Designing a minibinder against an Acetobacteraceae phosphotransferase

The target is a phosphotransferase from Acetobacteraceae, possibly a single domain of it: MLDRAAILEKIPHKGQSCLLDVCSSWTDDTLTALTRVHLIPDNPLRHDGRLGVLVGAEMAMQAAALHGAVTGALNATTIGYLASLRDLEPRCDRLDRAAYGTLTISVRREQKDSAGMVYSFTVCSQLEEPLLTGRGIVMFRAMPPLGALAV

The starting binder has 65 residues: MKRVRFTIDGDEVDVEEDNGVFSIDSEEQQVSVLILEIALDVFRDGEISEEDYEEIPGLSYEVLN

Here is the predicted structure of the unmutated complex.
């Protein structure tokens, strides 16, 4: 279990940019996080007075970054960036509903190679209703294999 | 299917929507949920708002429907 202070030490997101409150568990290929930041009125990701459902993708990719950090796939010499989101399927229009309670952010690393990682994710309400599913592709900014650069 | 290409400081970001399923791809920029929200405005209205432009200075776009 990692609290918010521990999360802030492991991912680059600072202050209100960090959308995770607790990491409840993780394995070699999964991580589960919890958050209530969708209920904070001054969340910087609000657009047109609401926190849209697609903000859940940012929550999920912060959880993926945390998983990369705790497993050692991401560190000071191996930096990732989010290159793509795919198969984003919203099941609601907005996250900022009190009835959703604490959100559960679940990520699974489906692939890892020398170029990057693919994570699948689900954002659920406290009642385990899926609100958003999708996949993120993280590319490493480490050097590609040296032989691959010759053209 | 709906598609928009944003350009931010010379870097391209494509957003697509097909039957309620979304994707976003970037060549050099880190993917941003703010760009997804702006893409939704384009898909609804055919254009971005001044508020959207102020949120990402230097943003330009091309609808690719």
């Amino acid at each position: 279990m990692l609290d918010r202070a521990a999360i802030l030490e492991k991912i680059p997101h600072k202050g209100q940019s960090c959308l995770l409150d607790v990491c409840s568990s993780w394995t070699d290929d999964t991580l589960t996080a919890l958050t209530r930041v969708h209920l904070i009125p001054d969340n910087p990701l609000r657009h047109d007075g609401r926190l849209g459902v697609l903000v859940g993708a940012e929550m999920a990719m912060q959880a993926a970054a945390l998983h990369g950090a705790v497993t050692g796939a991401l560190n000071a010499t191996t930096i990732g960036y989010l290159a793509s989101l795919r198969d984003l399927e919203p099941r609601c229009d907005r996250l900022d509903r009190a009835a959703y309670g604490t959100l559960t952010i679940s990520v699974r690393r489906e692939q890892k190679d020398s170029a990057g990682m693919v994570y699948s994710f689900t954002v659920c309400s406290q009642l385990e209703e899926p609100l958003l599913t999708g996949r993120g592709i993280v590319m490493f900014r480490a050097m590609p294999p040296l032989g691959a650069l010759a053209v | 299917m709906k598609r928009v290409r944003f350009t931010i400081d010379g870097d391209e970001v494509d957003v697509e929507e097909d039957n309620g399923v979304f994707s976003i791809d970037s060549e050099e920029q880190q993917v941003s949920v703010l760009i997804l929200e702006i893409a939704l405005d384009v898909f609804r209205d055919g254009e971005i708002s001044e508020e959207d432009y102020e949120e990402i200075p230097g943003l330009s776009y091309e609808v690719l429907n």

The site comprises a target strand running from G80 to P90, a helical patch around L54, and a loop bearing H47 and D48. The binder lays its third strand along the target strand, sets its first helix against the patch, and reaches H47 from its first and second helices. All structures and outcomes here come from computer modelling, so each is a prediction rather than a measurement.

Mutations are always in the binder, and each variant is built on and compared with the best design so far, the incumbent.

Problem: What happens with Q30A, in the loop after the third strand, and F43E, in the first helix?

Solution: The variant scores far below the incumbent. Position 30 goes from grazing target Y81 and L82 to grazing only L82, and neither residue at 43 makes steady contact. Binder V31, V33 and E37 each lose a contact, perhaps because replacing an aromatic ring with a charge unsettles the binder's own packing.

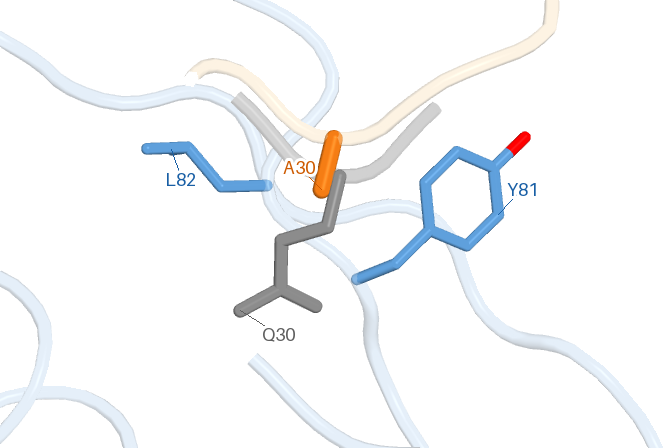
Q30A beside target Y81 and L82, with the old side chain gray, the new one orange and target residues blue. Here and below, any dashes link polar atoms that lie close in one sampled model; some don't hold up in repeat predictions, and the text doesn't count them.

Problem: How do F22M, in the third strand, and V33N, in the first helix, fare?

Solution: They land far below the incumbent. M22 keeps the backbone bond to target L88 and reaches L54, but gives up P90. N33 leaves target L54, V55 and E58 for L45. A polar amide may suit that partly hydrophobic patch poorly, though either mutation could be responsible.

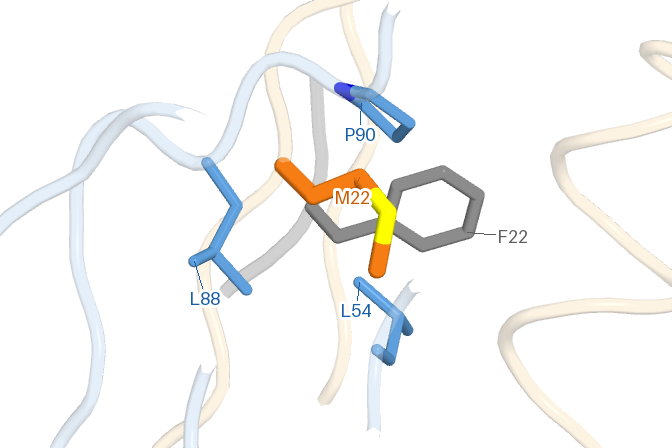
F22M with target L54, L88 and P90.

Problem: What comes of I24V and D25Q, neighbors in the third strand?

Solution: The variant scores level with the incumbent, which stays. V24 still packs against target L85 and pairs with its backbone. Q25 trades a hydrogen bond to target S84 and a salt bridge with R86 for hydrogen bonding and packing with R86, suggesting the charge is dispensable.

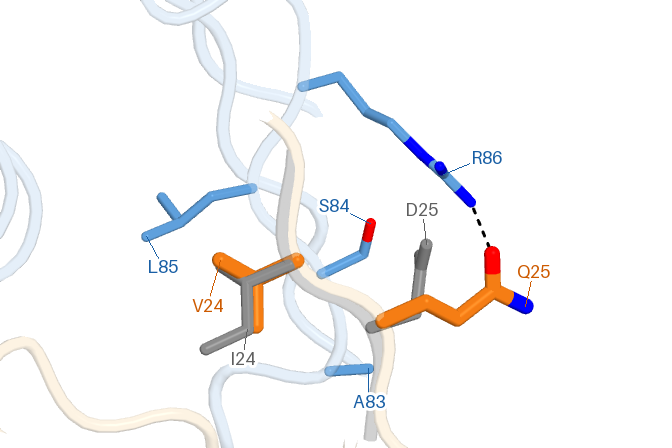
I24V and D25Q along target A83, S84, L85 and R86.

Problem: What about E28K in the loop, with L34A in the first helix?

Solution: There is no real change, and neither is kept. Position 28 brushes target R141 before and Y81 after, while 34 loses a faint touch on H47. Both seem too peripheral to matter much.

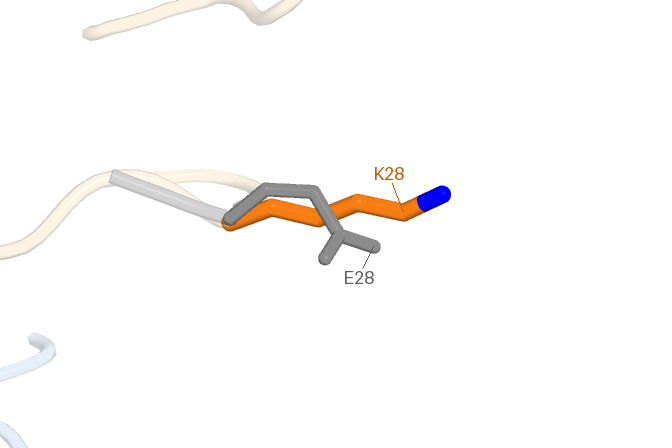
E28K, with no target residue near enough to draw.

Problem: What follows from placing valines in the strand and first helix, with F22V and L40V?

Solution: The variant ties with the incumbent and is set aside. V22 retains its backbone bond and packing with target L88 but misses P90, and V40 only skims target L54. Somewhat smaller hydrophobic side chains appear tolerable here.

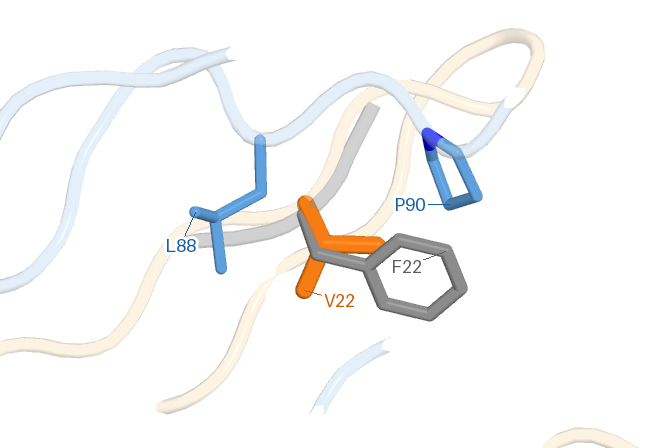
F22V with target L88 and P90.

Problem: How does the design respond to F22Y, with E55R in the second helix?

Solution: It scores above the incumbent, and both mutations carry forward. Y22 makes the same contacts as phenylalanine. Where E55 hardly reached target H47, R55 packs against it and hydrogen-bonds to it, although binder E37 and D41 lose their contacts there. The long arginine is a plausible source of the gain, but is not tested alone.

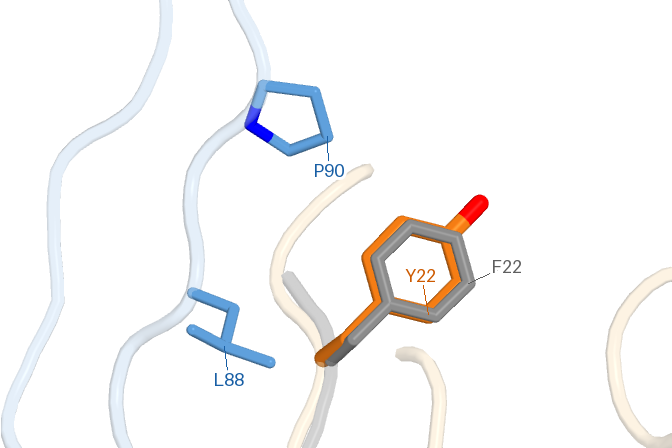
F22Y against target L88 and P90.

Problem: What does D25Q do when paired with E37I in the first helix?

Solution: This variant comes out above the incumbent and replaces it. Q25 now only brushes the target strand, whereas I37 packs against target L45 and H47, which E37 was not doing. Binder D41 regains its bond to H47, and binder R44 forms a salt bridge with target D48. Hydrophobic packing against the loop may outweigh the lost salt bridge at 25.

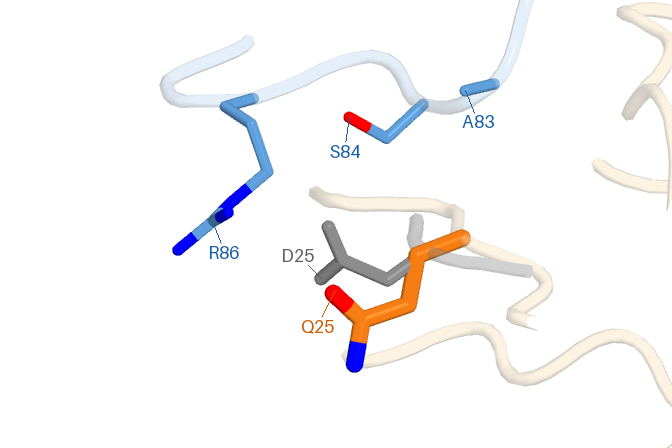
D25Q near target A83, S84 and R86.

Problem: What is the effect of V33F and L40A, both in the first helix?

Solution: The result falls far below the incumbent. F33 keeps target A57 and E58 and adds M61, L82 and L85, while A40 loses target L54. The ring may crowd the interface, or alanine may leave a gap. Either way, added contacts do not guarantee a gain.

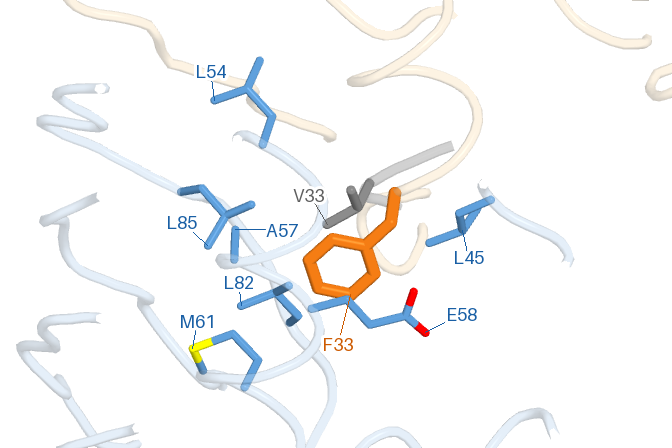
V33F among target L45, L54, A57, E58, M61, L82 and L85.

Problem: What does L34I, in the first helix, do alone?

Solution: It scores about even with the incumbent and is not adopted. Unlike leucine, I34 packs against target L45, but binder I37 loses that same contact, so the two effects may cancel.

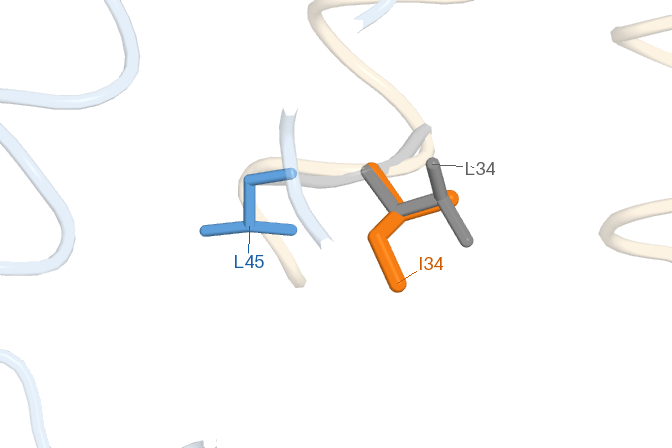
L34I beside target L45.

Problem: How does S26N, at the end of the third strand, fare?

Solution: It scores below the incumbent. The backbone bond to target A83 survives, yet farther away binder I37 loses target L45 and binder R44 loses its salt bridge. The larger side chain might shift the binder, though the local contacts do not show how.

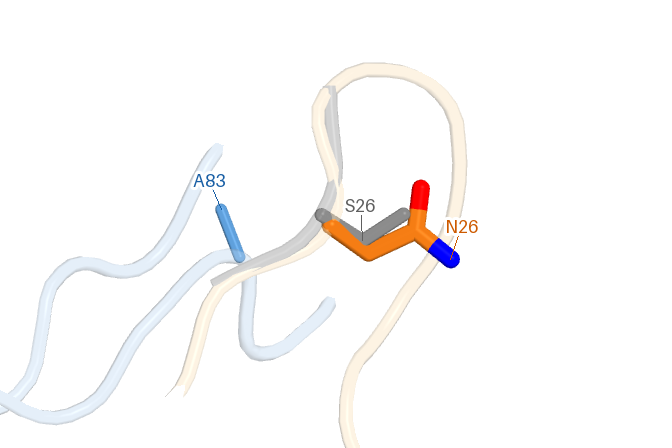
S26N next to target A83.

Problem: What happens when Q30F and L40F put rings in the loop and first helix?

Solution: The variant ends up far below the incumbent. Position 30 still packs against target Y81 and 40 against L54, but binder Y22 loses L54 and binder I37 loses L45. The extra bulk may prop the surfaces apart.

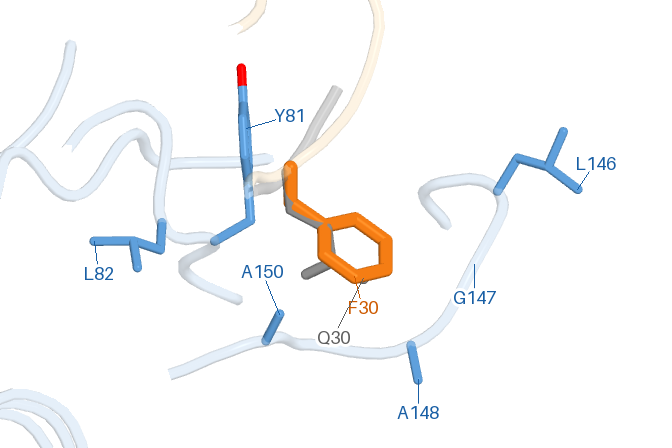
Q30F with target Y81, L82, L146, G147, A148 and A150.

Problem: What do S23D and S26K do to the third strand's pairing?

Solution: Together they score far below the incumbent. K26 preserves the backbone bond to target A83. D23 still packs against target R86 and gains a bond to the backbone of D87, but sits near that residue's negative charge. Repulsion could contribute, as could another departure from serine at 26.

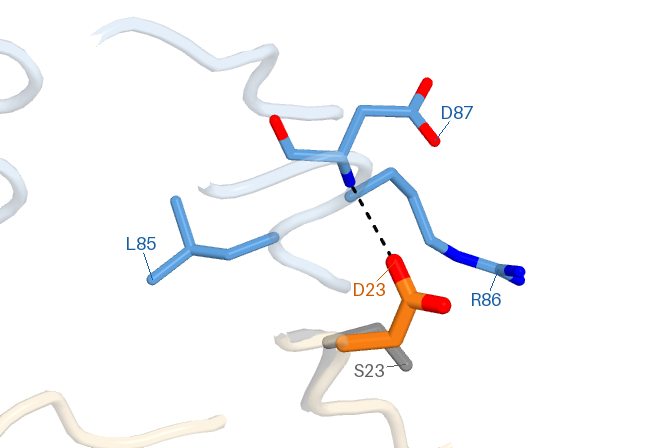
S23D with target L85, R86 and D87.

Problem: What results from reversing an earlier mutation with Y22F, alongside E51Q in the second helix?

Solution: The score is essentially unchanged, and the incumbent stays. F22 matches tyrosine's contacts with target L54, L88 and P90, suggesting the hydroxyl adds little. Q51 gives up bonding and packing with target H47 but also removes a negative charge near D48, perhaps an even trade.

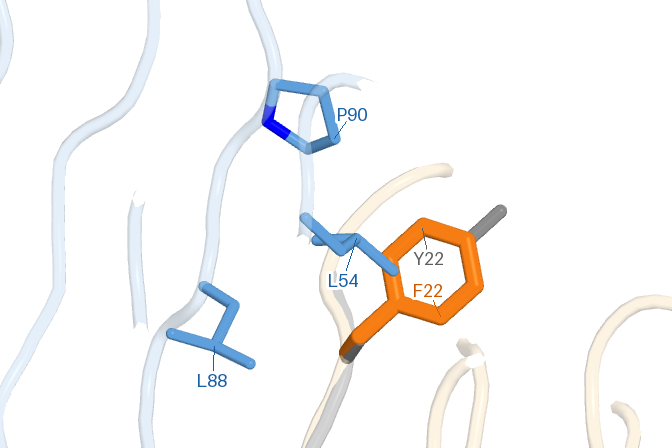
Y22F with target L54, L88 and P90.

Problem: How do V21M and Y22D, adjacent in the third strand, perform?

Solution: They score far below the incumbent, and no reliable binding arrangement is predicted. Beforehand, V21 rests on target D87 and E89, and Y22 on L54, L88 and P90. A carboxylate in that hydrophobic patch is a likely problem, although methionine may share the blame.

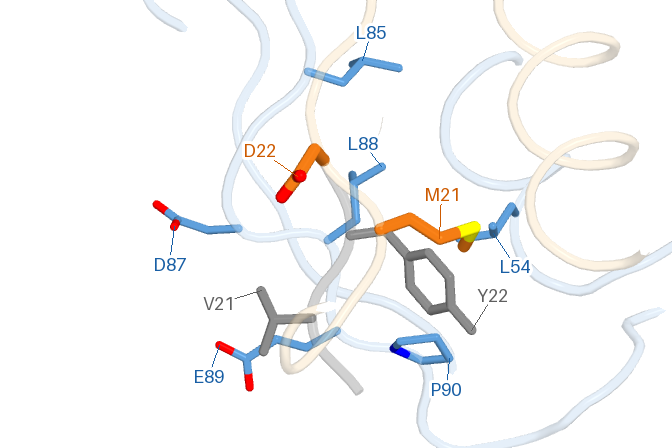
V21M and Y22D laid onto the earlier design's pose, with target L54, L85, D87, L88, E89 and P90.

Problem: What about V31L in the loop, with E51D in the second helix?

Solution: The pair scores far below the incumbent. L31 keeps valine's contacts with target L82, A83 and S84, while the shorter D51 loses target H47. Since the E51Q variant gives up most of that contact without harm, the contacts leave this large drop unexplained.

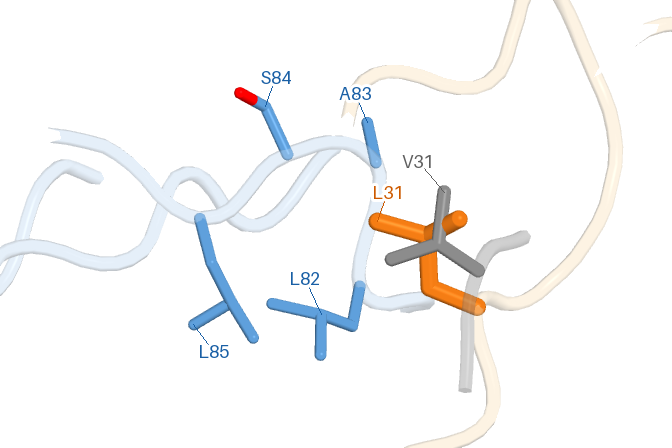
V31L along target L82, A83, S84 and L85.

Problem: What does the loop mutation Q29R do by itself?

Solution: It scores above the incumbent and takes its place. Both residues merely graze target L82, but neighboring binder Q30 now packs against L82 and bonds to its backbone. Arginine may help indirectly by repositioning the loop, though the previous variant gains those Q30 contacts too and still drops.

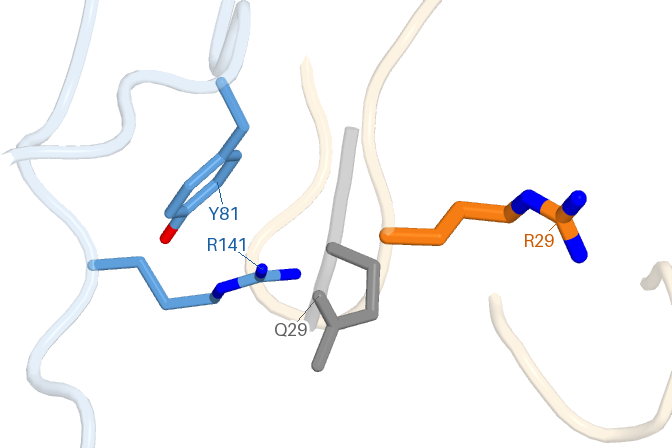
Q29R with target Y81 and R141.

Problem: What is the effect of Y22H, with R44Q in the first helix?

Solution: The variant scores below the incumbent. H22 keeps tyrosine's contacts, but Q44 loses the salt bridge with target D48, and binder E51 and D52 let go of target H47. A looser hold on that loop may be the cause, though histidine's greater polarity could also count.

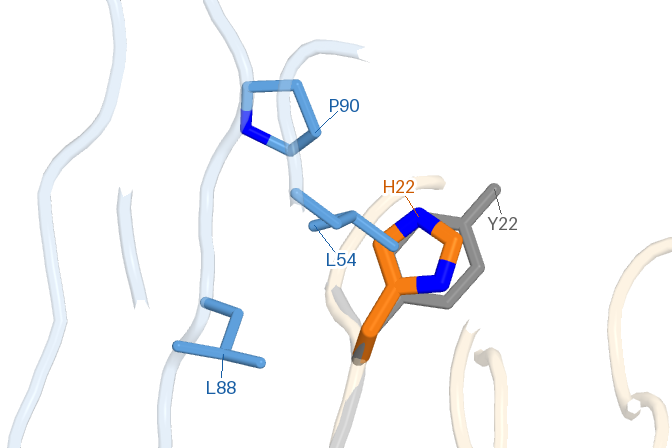
Y22H with target L54, L88 and P90.

The best design carries F22Y, D25Q, Q29R, E37I and E55R, and scores far above the start with a confidently predicted interface: MKRVRFTIDGDEVDVEEDNGVYSIQSEERQVSVLILIIALDVFRDGEISEEDYERIPGLSYEVLN

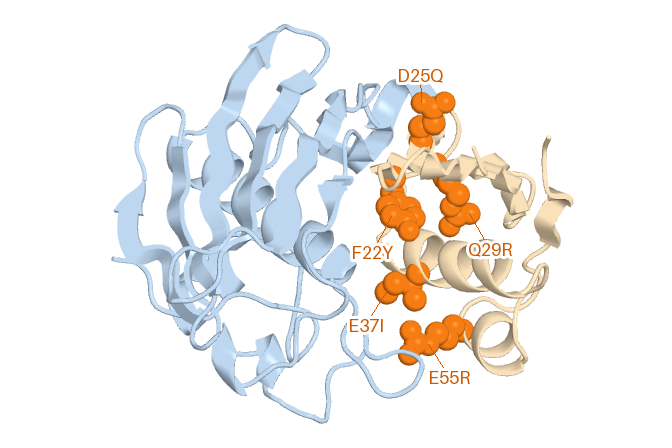
The final complex, with the target pale blue, the binder pale orange and side chains changed from the start as orange spheres.

The predictions favor a binder that pairs its backbone with the target strand from L82 to L88, through binder positions 22, 24, 26 and 31. Position 22 suits a hydrophobic side chain, such as tyrosine or phenylalanine, against target L88 and P90, and 24 takes isoleucine or valine against L85. Serine is preferred at 26, and arginine over glutamine at 29, beside a Q30 that meets target Y81 and L82. On the target's helical patch, the favored designs keep moderate aliphatic residues at binder 33, 36 and 40.

At the target's H47 loop, they use isoleucine at binder 37, hydrogen-bonding groups at 41, 51 and 52, R44 opposite target D48, and R55 reaching the backbone of target P44 and R46. The predictions disfavor lengthening binder 26 and, with less certainty because these mutations come in pairs, acids at 22, 23 or 43, replacing Q30, V31 or V33, and very small or bulky residues at 40.